The starting design is a 79-residue minibinder that lays two helices against the putative RNA-binding protein YcfA, a member of the HicA-like mRNA interferase family from Hyphomicrobiales.

Target: MSPKRSPMTPREVVKHLRSDGWEIKRKGPGDHVQYVHPSKPGKVTVDMGVTEFPIKTLRSIFIQAGWDW

Starting binder: SLARRRRLERQIDALFDEKSRAVKRNQRAAGERYQRLVSAGAITPAELERLKDEFAAFLDAIADSYTRQIDALERLLAQ

The two are predicted to dock like this:
Amino acid sequence: MSPKRSPMTPREVVKHLRSDGWEIKRKGPGDHVQYVHPSKPGKVTVDMGVTEFPIKTLRSIFIQAGWDW
Amino acid sequence: SLARRRRLERQIDALFDEKSRAVKRNQRAAGERYQRLVSAGAITPAELERLKDEFAAFLDAIADSYTRQIDALERLLAQ
């Protein structure tokens, strides 16, 4: 049984991404910002326009970032 | 408390787990491919950046496929 996660704001997510070495890759439409990592293939997309991420969306962000849930 | 609800919740968790494994497997495979091409001198820096962009789009398509399946199950869970 997985522990329950609390919702997070975009600023909290970005703080964790920056701490893990993710950097902005410019040119996302709207409020979406794409992050890339120098040594991890792939990308993480964060919608900066929401107040708080629903748990499902947050879990998908964790998957893209390679973080344990 | 219905057995149906618990079954749907397990299916959703399983789809998230499968998504995680698919993303990690593909990221690892892409990293190994890039390393081999660079080591062999078989790729220019510009071509490598194009491969990384193509891979990101491919990974988005994989993630979208799982998102659609999860959304369908969540709609059933809301009934």

On the binder's first helix, Asp13 and Asp17 form salt bridges with target Arg59, while Phe16 rests against target Lys56 and Arg59. Binder Lys19 hydrogen-bonds to target Ser60 and joins Ser20 and Val23 around target Ile63. Farther along, binder Gln27, Ala30 and Tyr34 meet a target loop at Pro41.

The second helix covers that loop with Phe55 and Ala56, and offers acids to the target's lysines: Asp53 to Lys25, Asp60 to Lys43, and Asp71 and Glu74 to Lys56. Every structure and binding effect here is computed, not measured.

## Design 1: A56D

Binder Ala56, which lies against target Lys43, becomes aspartate. The variant is predicted to be far better able to bind, and it becomes the current lead. Asp56 still touches Lys43, and elsewhere binder Lys24 gains a salt bridge to target Asp68. An acid probably suits this basic neighborhood, although Asp56 makes no salt bridge itself.

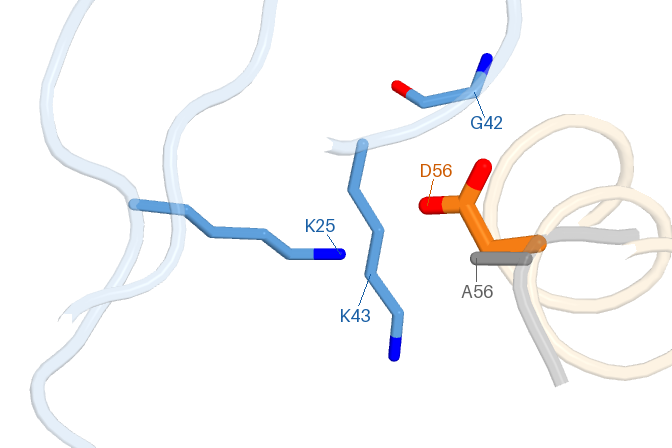
A56D beside target Lys25, Gly42 and Lys43, with the old side chain gray, the new one orange and target residues blue. In every panel, a dashed line is a polar contact in that particular model; the discussion ignores those that don't recur across predictions.

## Design 2: Y34H

With A56D carried forward, histidine replaces binder Tyr34, which leans on target Pro41. Modeling suggests that the binder loses affinity, so the lead stands. His34 finds no lasting contact, perhaps because its smaller ring reaches the proline less easily.

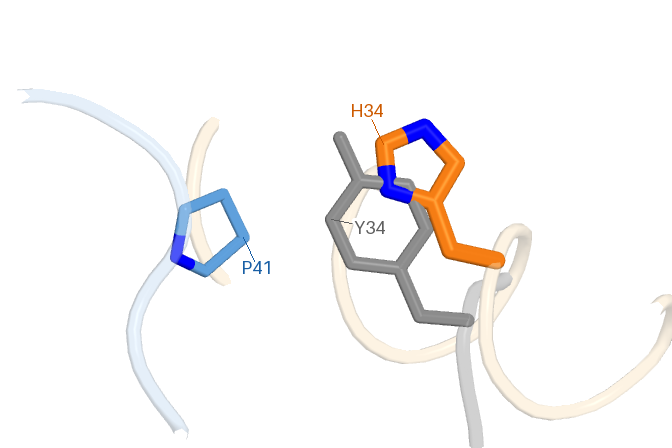
Y34H next to target Pro41.

## Design 3: Q27R and Y34H

The same replacement beside target Pro41 is paired with arginine at binder Gln27, which hydrogen-bonds to the backbone of target Pro41 and Gln64. The complex is predicted to form far less readily. Arg27 keeps those bonds and also presses on Pro41, while His34 again sits free. Extra positive charge near a basic target may hurt, but the contacts do not explain so large a drop.

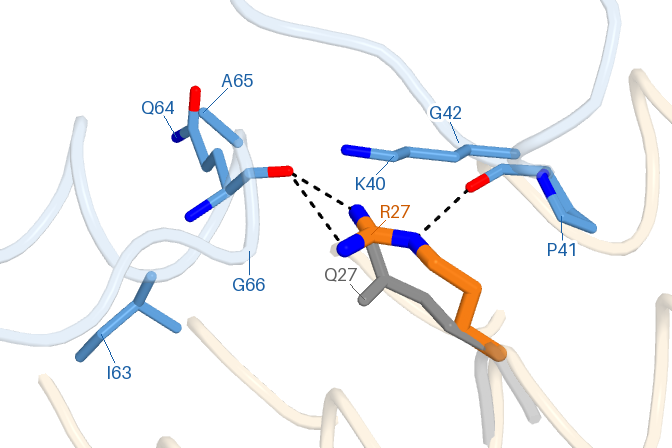
Q27R among target Lys40, Pro41, Gly42 and Gln64.

## Design 4: D13Y

Binder Asp13, a salt-bridge partner of target Arg59, becomes tyrosine. The predicted result is a large loss of affinity. The binder can no longer be placed reliably, which plausibly reflects the missing charge pair.

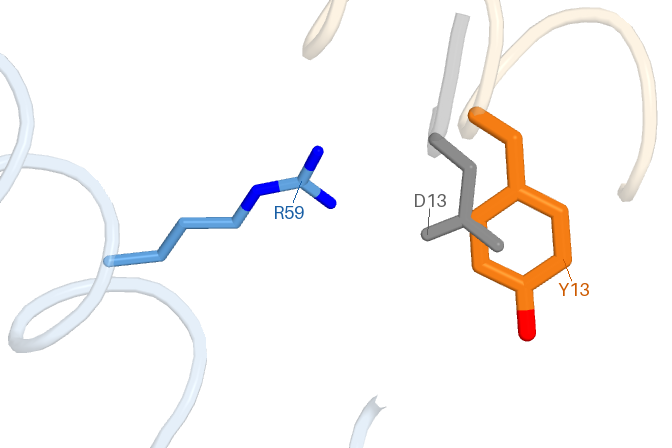
D13Y opposite target Arg59.

## Design 5: Y34M

Methionine takes the place of binder Tyr34 against target Pro41. Computed binding is much weaker, and the binding mode is uncertain. A flexible chain may be a poor substitute for a flat ring against proline.

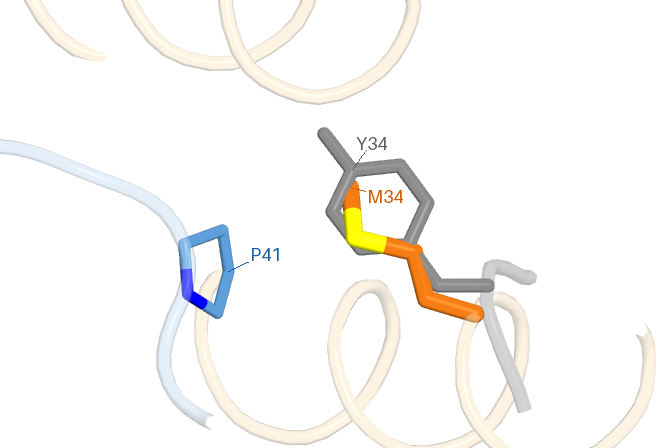
Y34M beside target Pro41.

## Design 6: D13S and D60Q

Binder Asp13 and Asp60, paired with target Arg59 and Lys43 respectively, both become neutral. This variant is expected to be far less able to bind, and its position on the target is unresolved. Lost charge pairing is the likely cause, though the cost cannot be divided between the replacements.

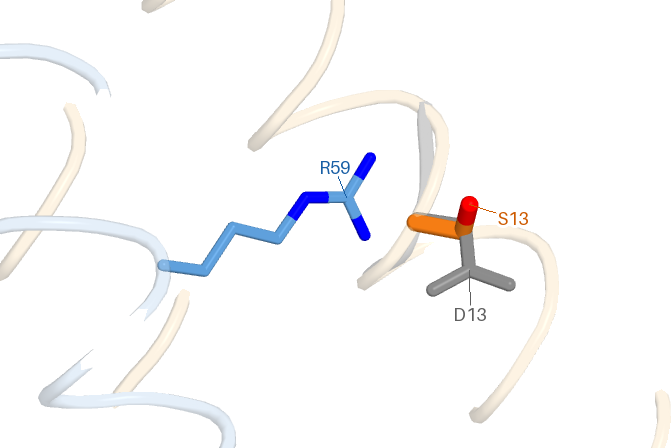
D13S near target Arg59.

## Design 7: S39A

Binder Ser39, on the first helix and without a persistent target partner, becomes alanine. Modeling suggests that the binder retains about the same affinity, and the replacement is not kept. Ala39 also stays clear of the target, so the hydroxyl seems dispensable.

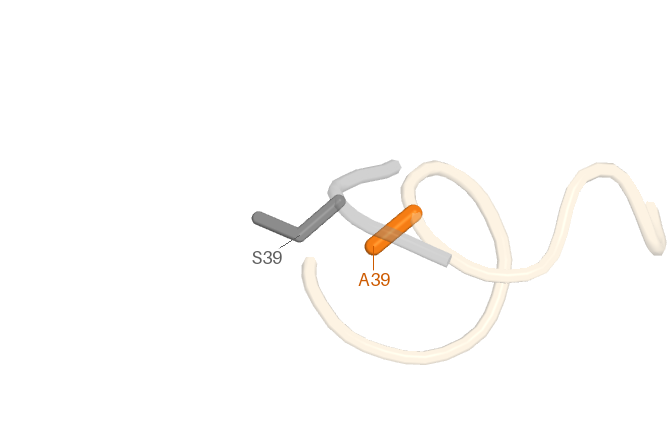
S39A, with no target residue close enough to draw.

## Design 8: D13Y and S20Y

Tyrosines replace binder Asp13, which pairs with target Arg59, and binder Ser20, which sits against target Ile63. The complex is predicted to form far less readily and has no trustworthy geometry. Since D13Y alone already does this, we learn little about Tyr20.

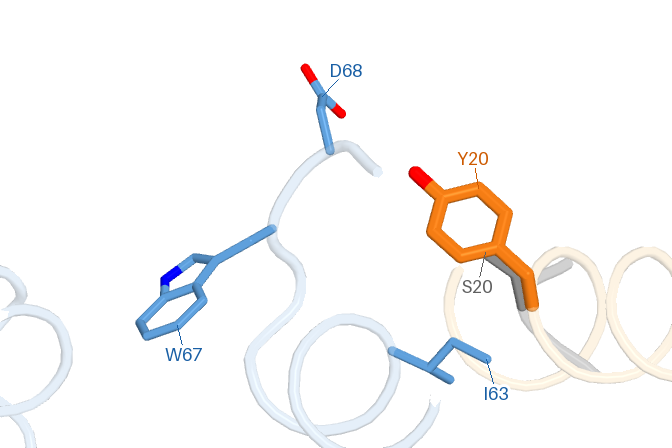
S20Y with target Ile63, Trp67 and Asp68.

## Design 9: S20W and E74D

Binder Ser20, against target Ile63, becomes tryptophan, and binder Glu74, which lies along target Lys56 in a salt bridge, shortens to aspartate. Predicted affinity falls sharply, with no dependable placement. The indole may be too bulky or the aspartate too short, but neither is tested alone.

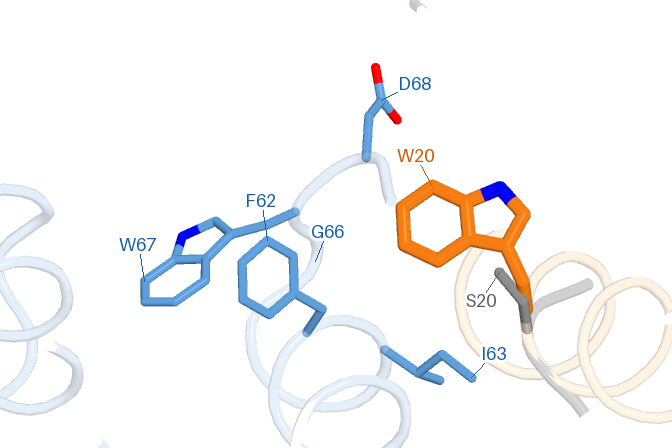
S20W near target Phe62, Ile63, Trp67 and Asp68.

## Design 10: A14R and K52E

Binder Ala14 becomes arginine and binder Lys52 becomes glutamate; neither original residue holds a contact with the target. Computed binding is much weaker, and the arrangement is uncertain. The contacts offer no explanation, but evidently positions outside the interface are not automatically free to change.

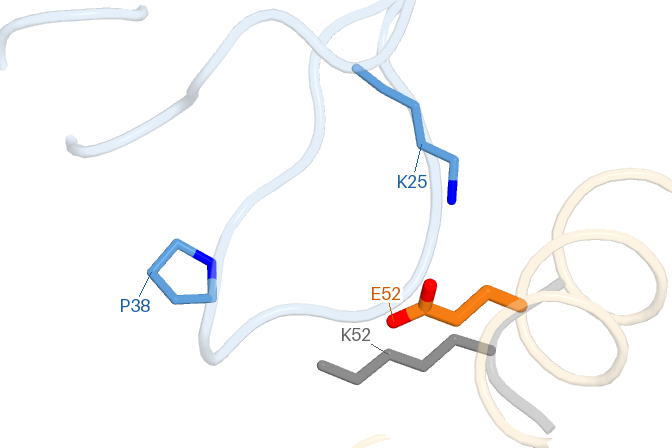
K52E with target Lys25 and Pro38.

## Design 11: F16Y and Q27G

Binder Phe16, against target Lys56 and Arg59, gains a hydroxyl, while binder Gln27, bonded to the backbone of target Pro41 and Gln64, becomes glycine. The variant is predicted to be far less able to bind, with no clear binding mode. Glycine cannot make side-chain hydrogen bonds and tends to loosen helices, but the tyrosine could also be responsible.

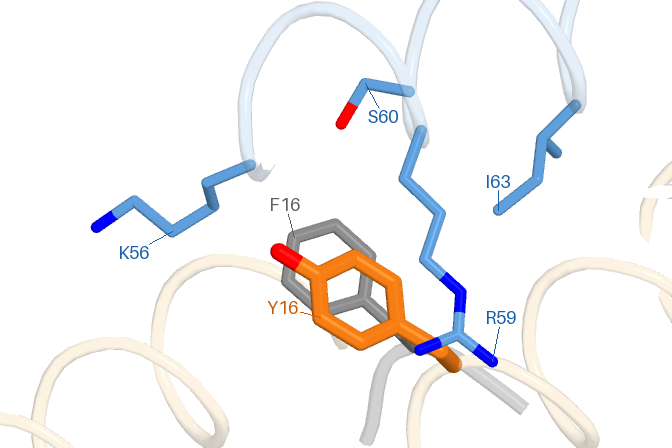
F16Y beside target Lys56, Arg59, Ser60 and Ile63.

## Design 12: D13K and L59F

Binder Asp13, paired with target Arg59, becomes lysine, and binder Leu59, which has no regular target contact, becomes phenylalanine. Modeling suggests a severe loss of affinity and leaves the orientation in doubt. Lysine facing arginine should be repulsive, and every other design lacking Asp13 also fares badly, though Phe59 may contribute.

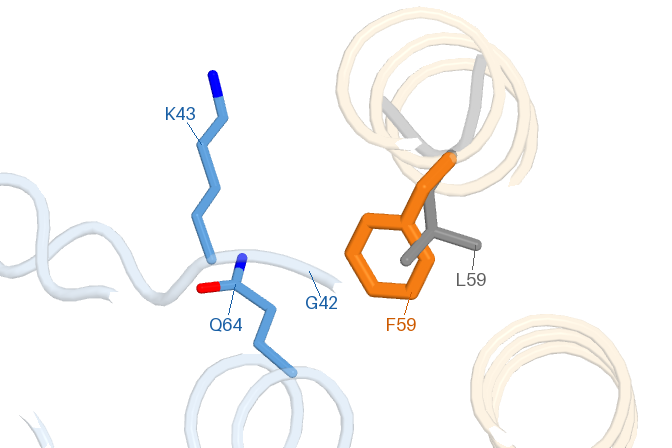
L59F, laid onto the earlier design's pose, near target Gly42, Lys43 and Gln64.

## Design 13: F16H

Histidine replaces binder Phe16 where it rests on target Lys56 and Arg59. The complex is expected to form far less readily, and no reliable contacts emerge. Lysine and arginine have hydrocarbon stems beneath their charges, which a smaller, more polar ring probably covers poorly.

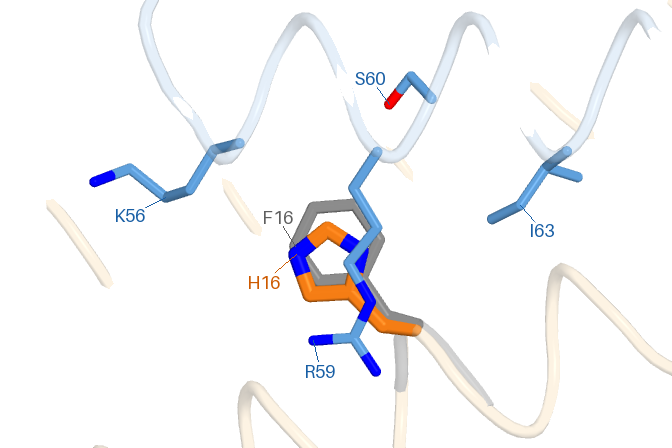
F16H, laid onto the earlier design's pose, with target Lys56, Arg59, Ser60 and Ile63.

## Design 14: F16L

Binder Phe16 now becomes leucine, facing the same target Lys56 and Arg59. The prediction is a large loss of affinity, without a settled placement. Leucine is nonpolar but smaller and branched, so hydrophobicity alone appears insufficient.

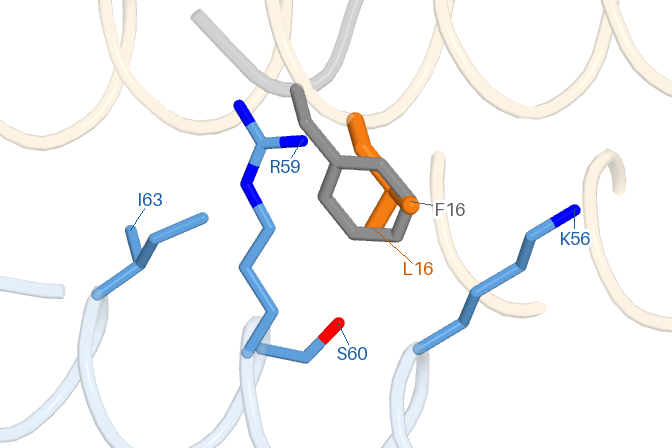
F16L opposite target Lys56, Arg59, Ser60 and Ile63.

## Design 15: F16M

Methionine, longer and more pliable than leucine, replaces binder Phe16 against target Lys56 and Arg59. Computed binding is far weaker, and the geometry is again unreliable. Flexibility apparently cannot stand in for the phenyl ring's broad face.

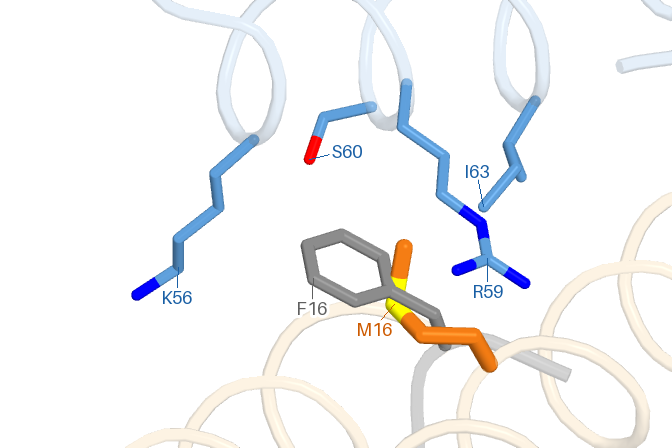
F16M alongside target Lys56, Arg59, Ser60 and Ile63.

## Design 16: K19W and Y34H

Binder Lys19, which hydrogen-bonds to target Ser60 and touches Ile63, becomes tryptophan, while binder Tyr34, on target Pro41, becomes histidine. The variant is predicted to be far better able to bind. It becomes the current lead, carrying both replacements along with A56D.

Trp19 gives up the hydrogen bond and lies across Ser60 and Ile63, and this time His34 does rest on Pro41. Because Y34H alone is unfavorable in the same background, the gain most likely comes from tryptophan, which offers a broad nonpolar surface and removes a positive charge near a basic helix. Whether His34 helps in its company remains open.

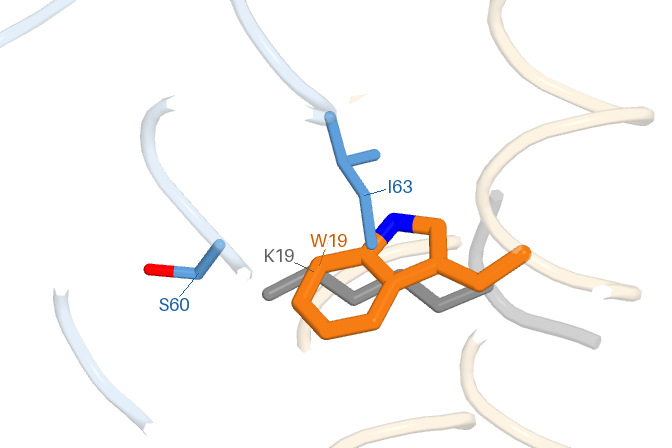
K19W against target Ser60 and Ile63.

## Design 17: D17H

In the new lead, histidine replaces binder Asp17, which forms a salt bridge with target Arg59. Modeling suggests that affinity is roughly retained, and the lead keeps its aspartate. His17 hydrogen-bonds to Arg59, which may compensate for the lost charge pair.

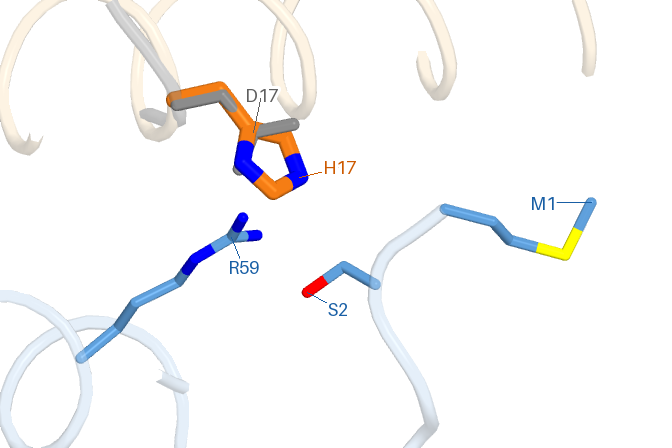
D17H with target Met1, Ser2 and Arg59.

## Design 18: F16P

Binder Phe16, whose partner in the current lead is target Arg59, becomes proline. The complex is predicted to form far less readily. Pro16 still touches Arg59, but binder Asp13 and Asp17 lose their salt bridges to it. Proline lacks a backbone amide hydrogen and probably distorts the helix that positions those acids.

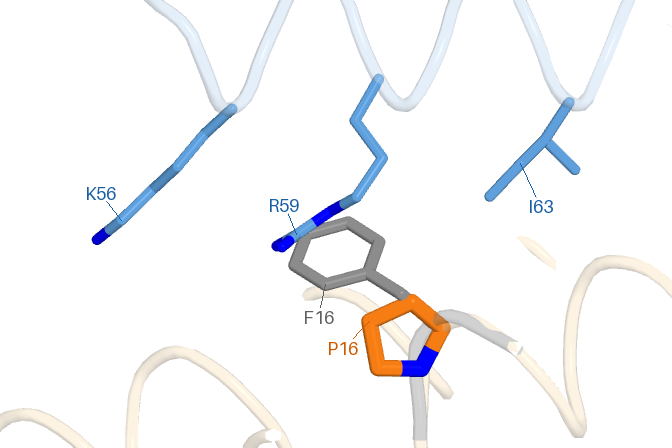
F16P near target Lys56, Arg59 and Ile63.

## Design 19: F16L

Leucine again replaces binder Phe16 against target Arg59, now with Trp19 a helical turn away. Predicted affinity drops steeply. Leu16 keeps touching Arg59, yet binder Trp19 parts from target Ser60, and binder Asp71 loses its salt bridge to target Lys56. The phenyl ring may therefore help seat the surrounding interface.

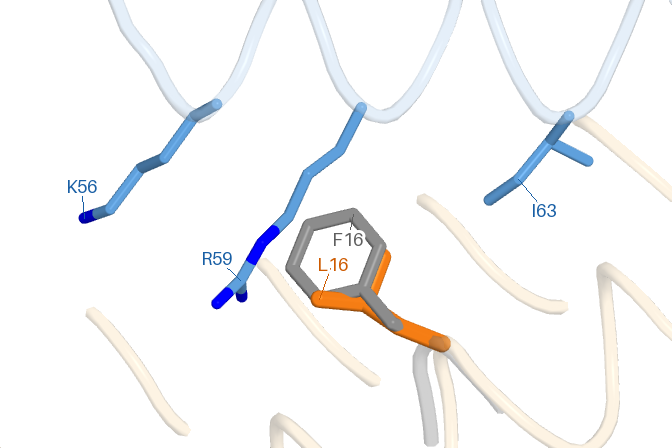
F16L with target Lys56, Arg59 and Ile63.

## The overall best and what the target wants

Design 16, with K19W, Y34H and A56D, is the best overall. It is predicted to bind far better than the start, and its interface is modeled with confidence.

Final binder: SLARRRRLERQIDALFDEWSRAVKRNQRAAGERHQRLVSAGAITPAELERLKDEFDAFLDAIADSYTRQIDALERLLAQ

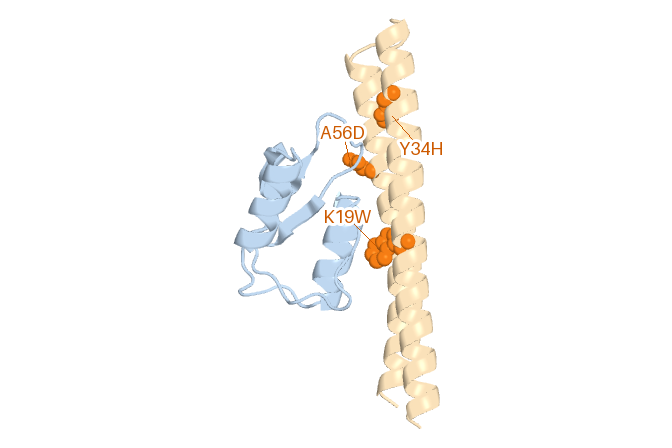
The final complex, with the target pale blue, the binder pale orange and the side chains that differ from the start as orange spheres.

The predictions favor an acidic binder face against this largely basic site. Binder Asp13 and Asp17 meet target Arg59, Asp60 meets target Lys43, and Asp71 and Glu74 meet target Lys56. Binder Glu49 now pairs with target Lys25 in place of Asp53, while binder Lys24 answers the acidic target Asp68. Aspartate is also favored at binder position 56, perhaps through longer-range attraction, since it holds no steady contact in the final complex.

Along the target helix, they favor aromatic surfaces from binder Phe16 and Trp19, with Ser20 and Val23 completing the cover of target Ile63. At the target's Pro41 loop, the favored binder has Gln27 bonding to the backbone, Ala30 and Phe55 packed close, and a ring at position 34, where histidine succeeds only alongside Trp19.

Binder positions 17 and 39 appear to tolerate histidine and alanine, respectively. The predictions argue against removing the acid at binder position 13, putting methionine at 34, or trading Phe16 for an aliphatic, polar or helix-breaking residue. Bulk at binder position 20 is also suspect, though it is only tested together with other replacements.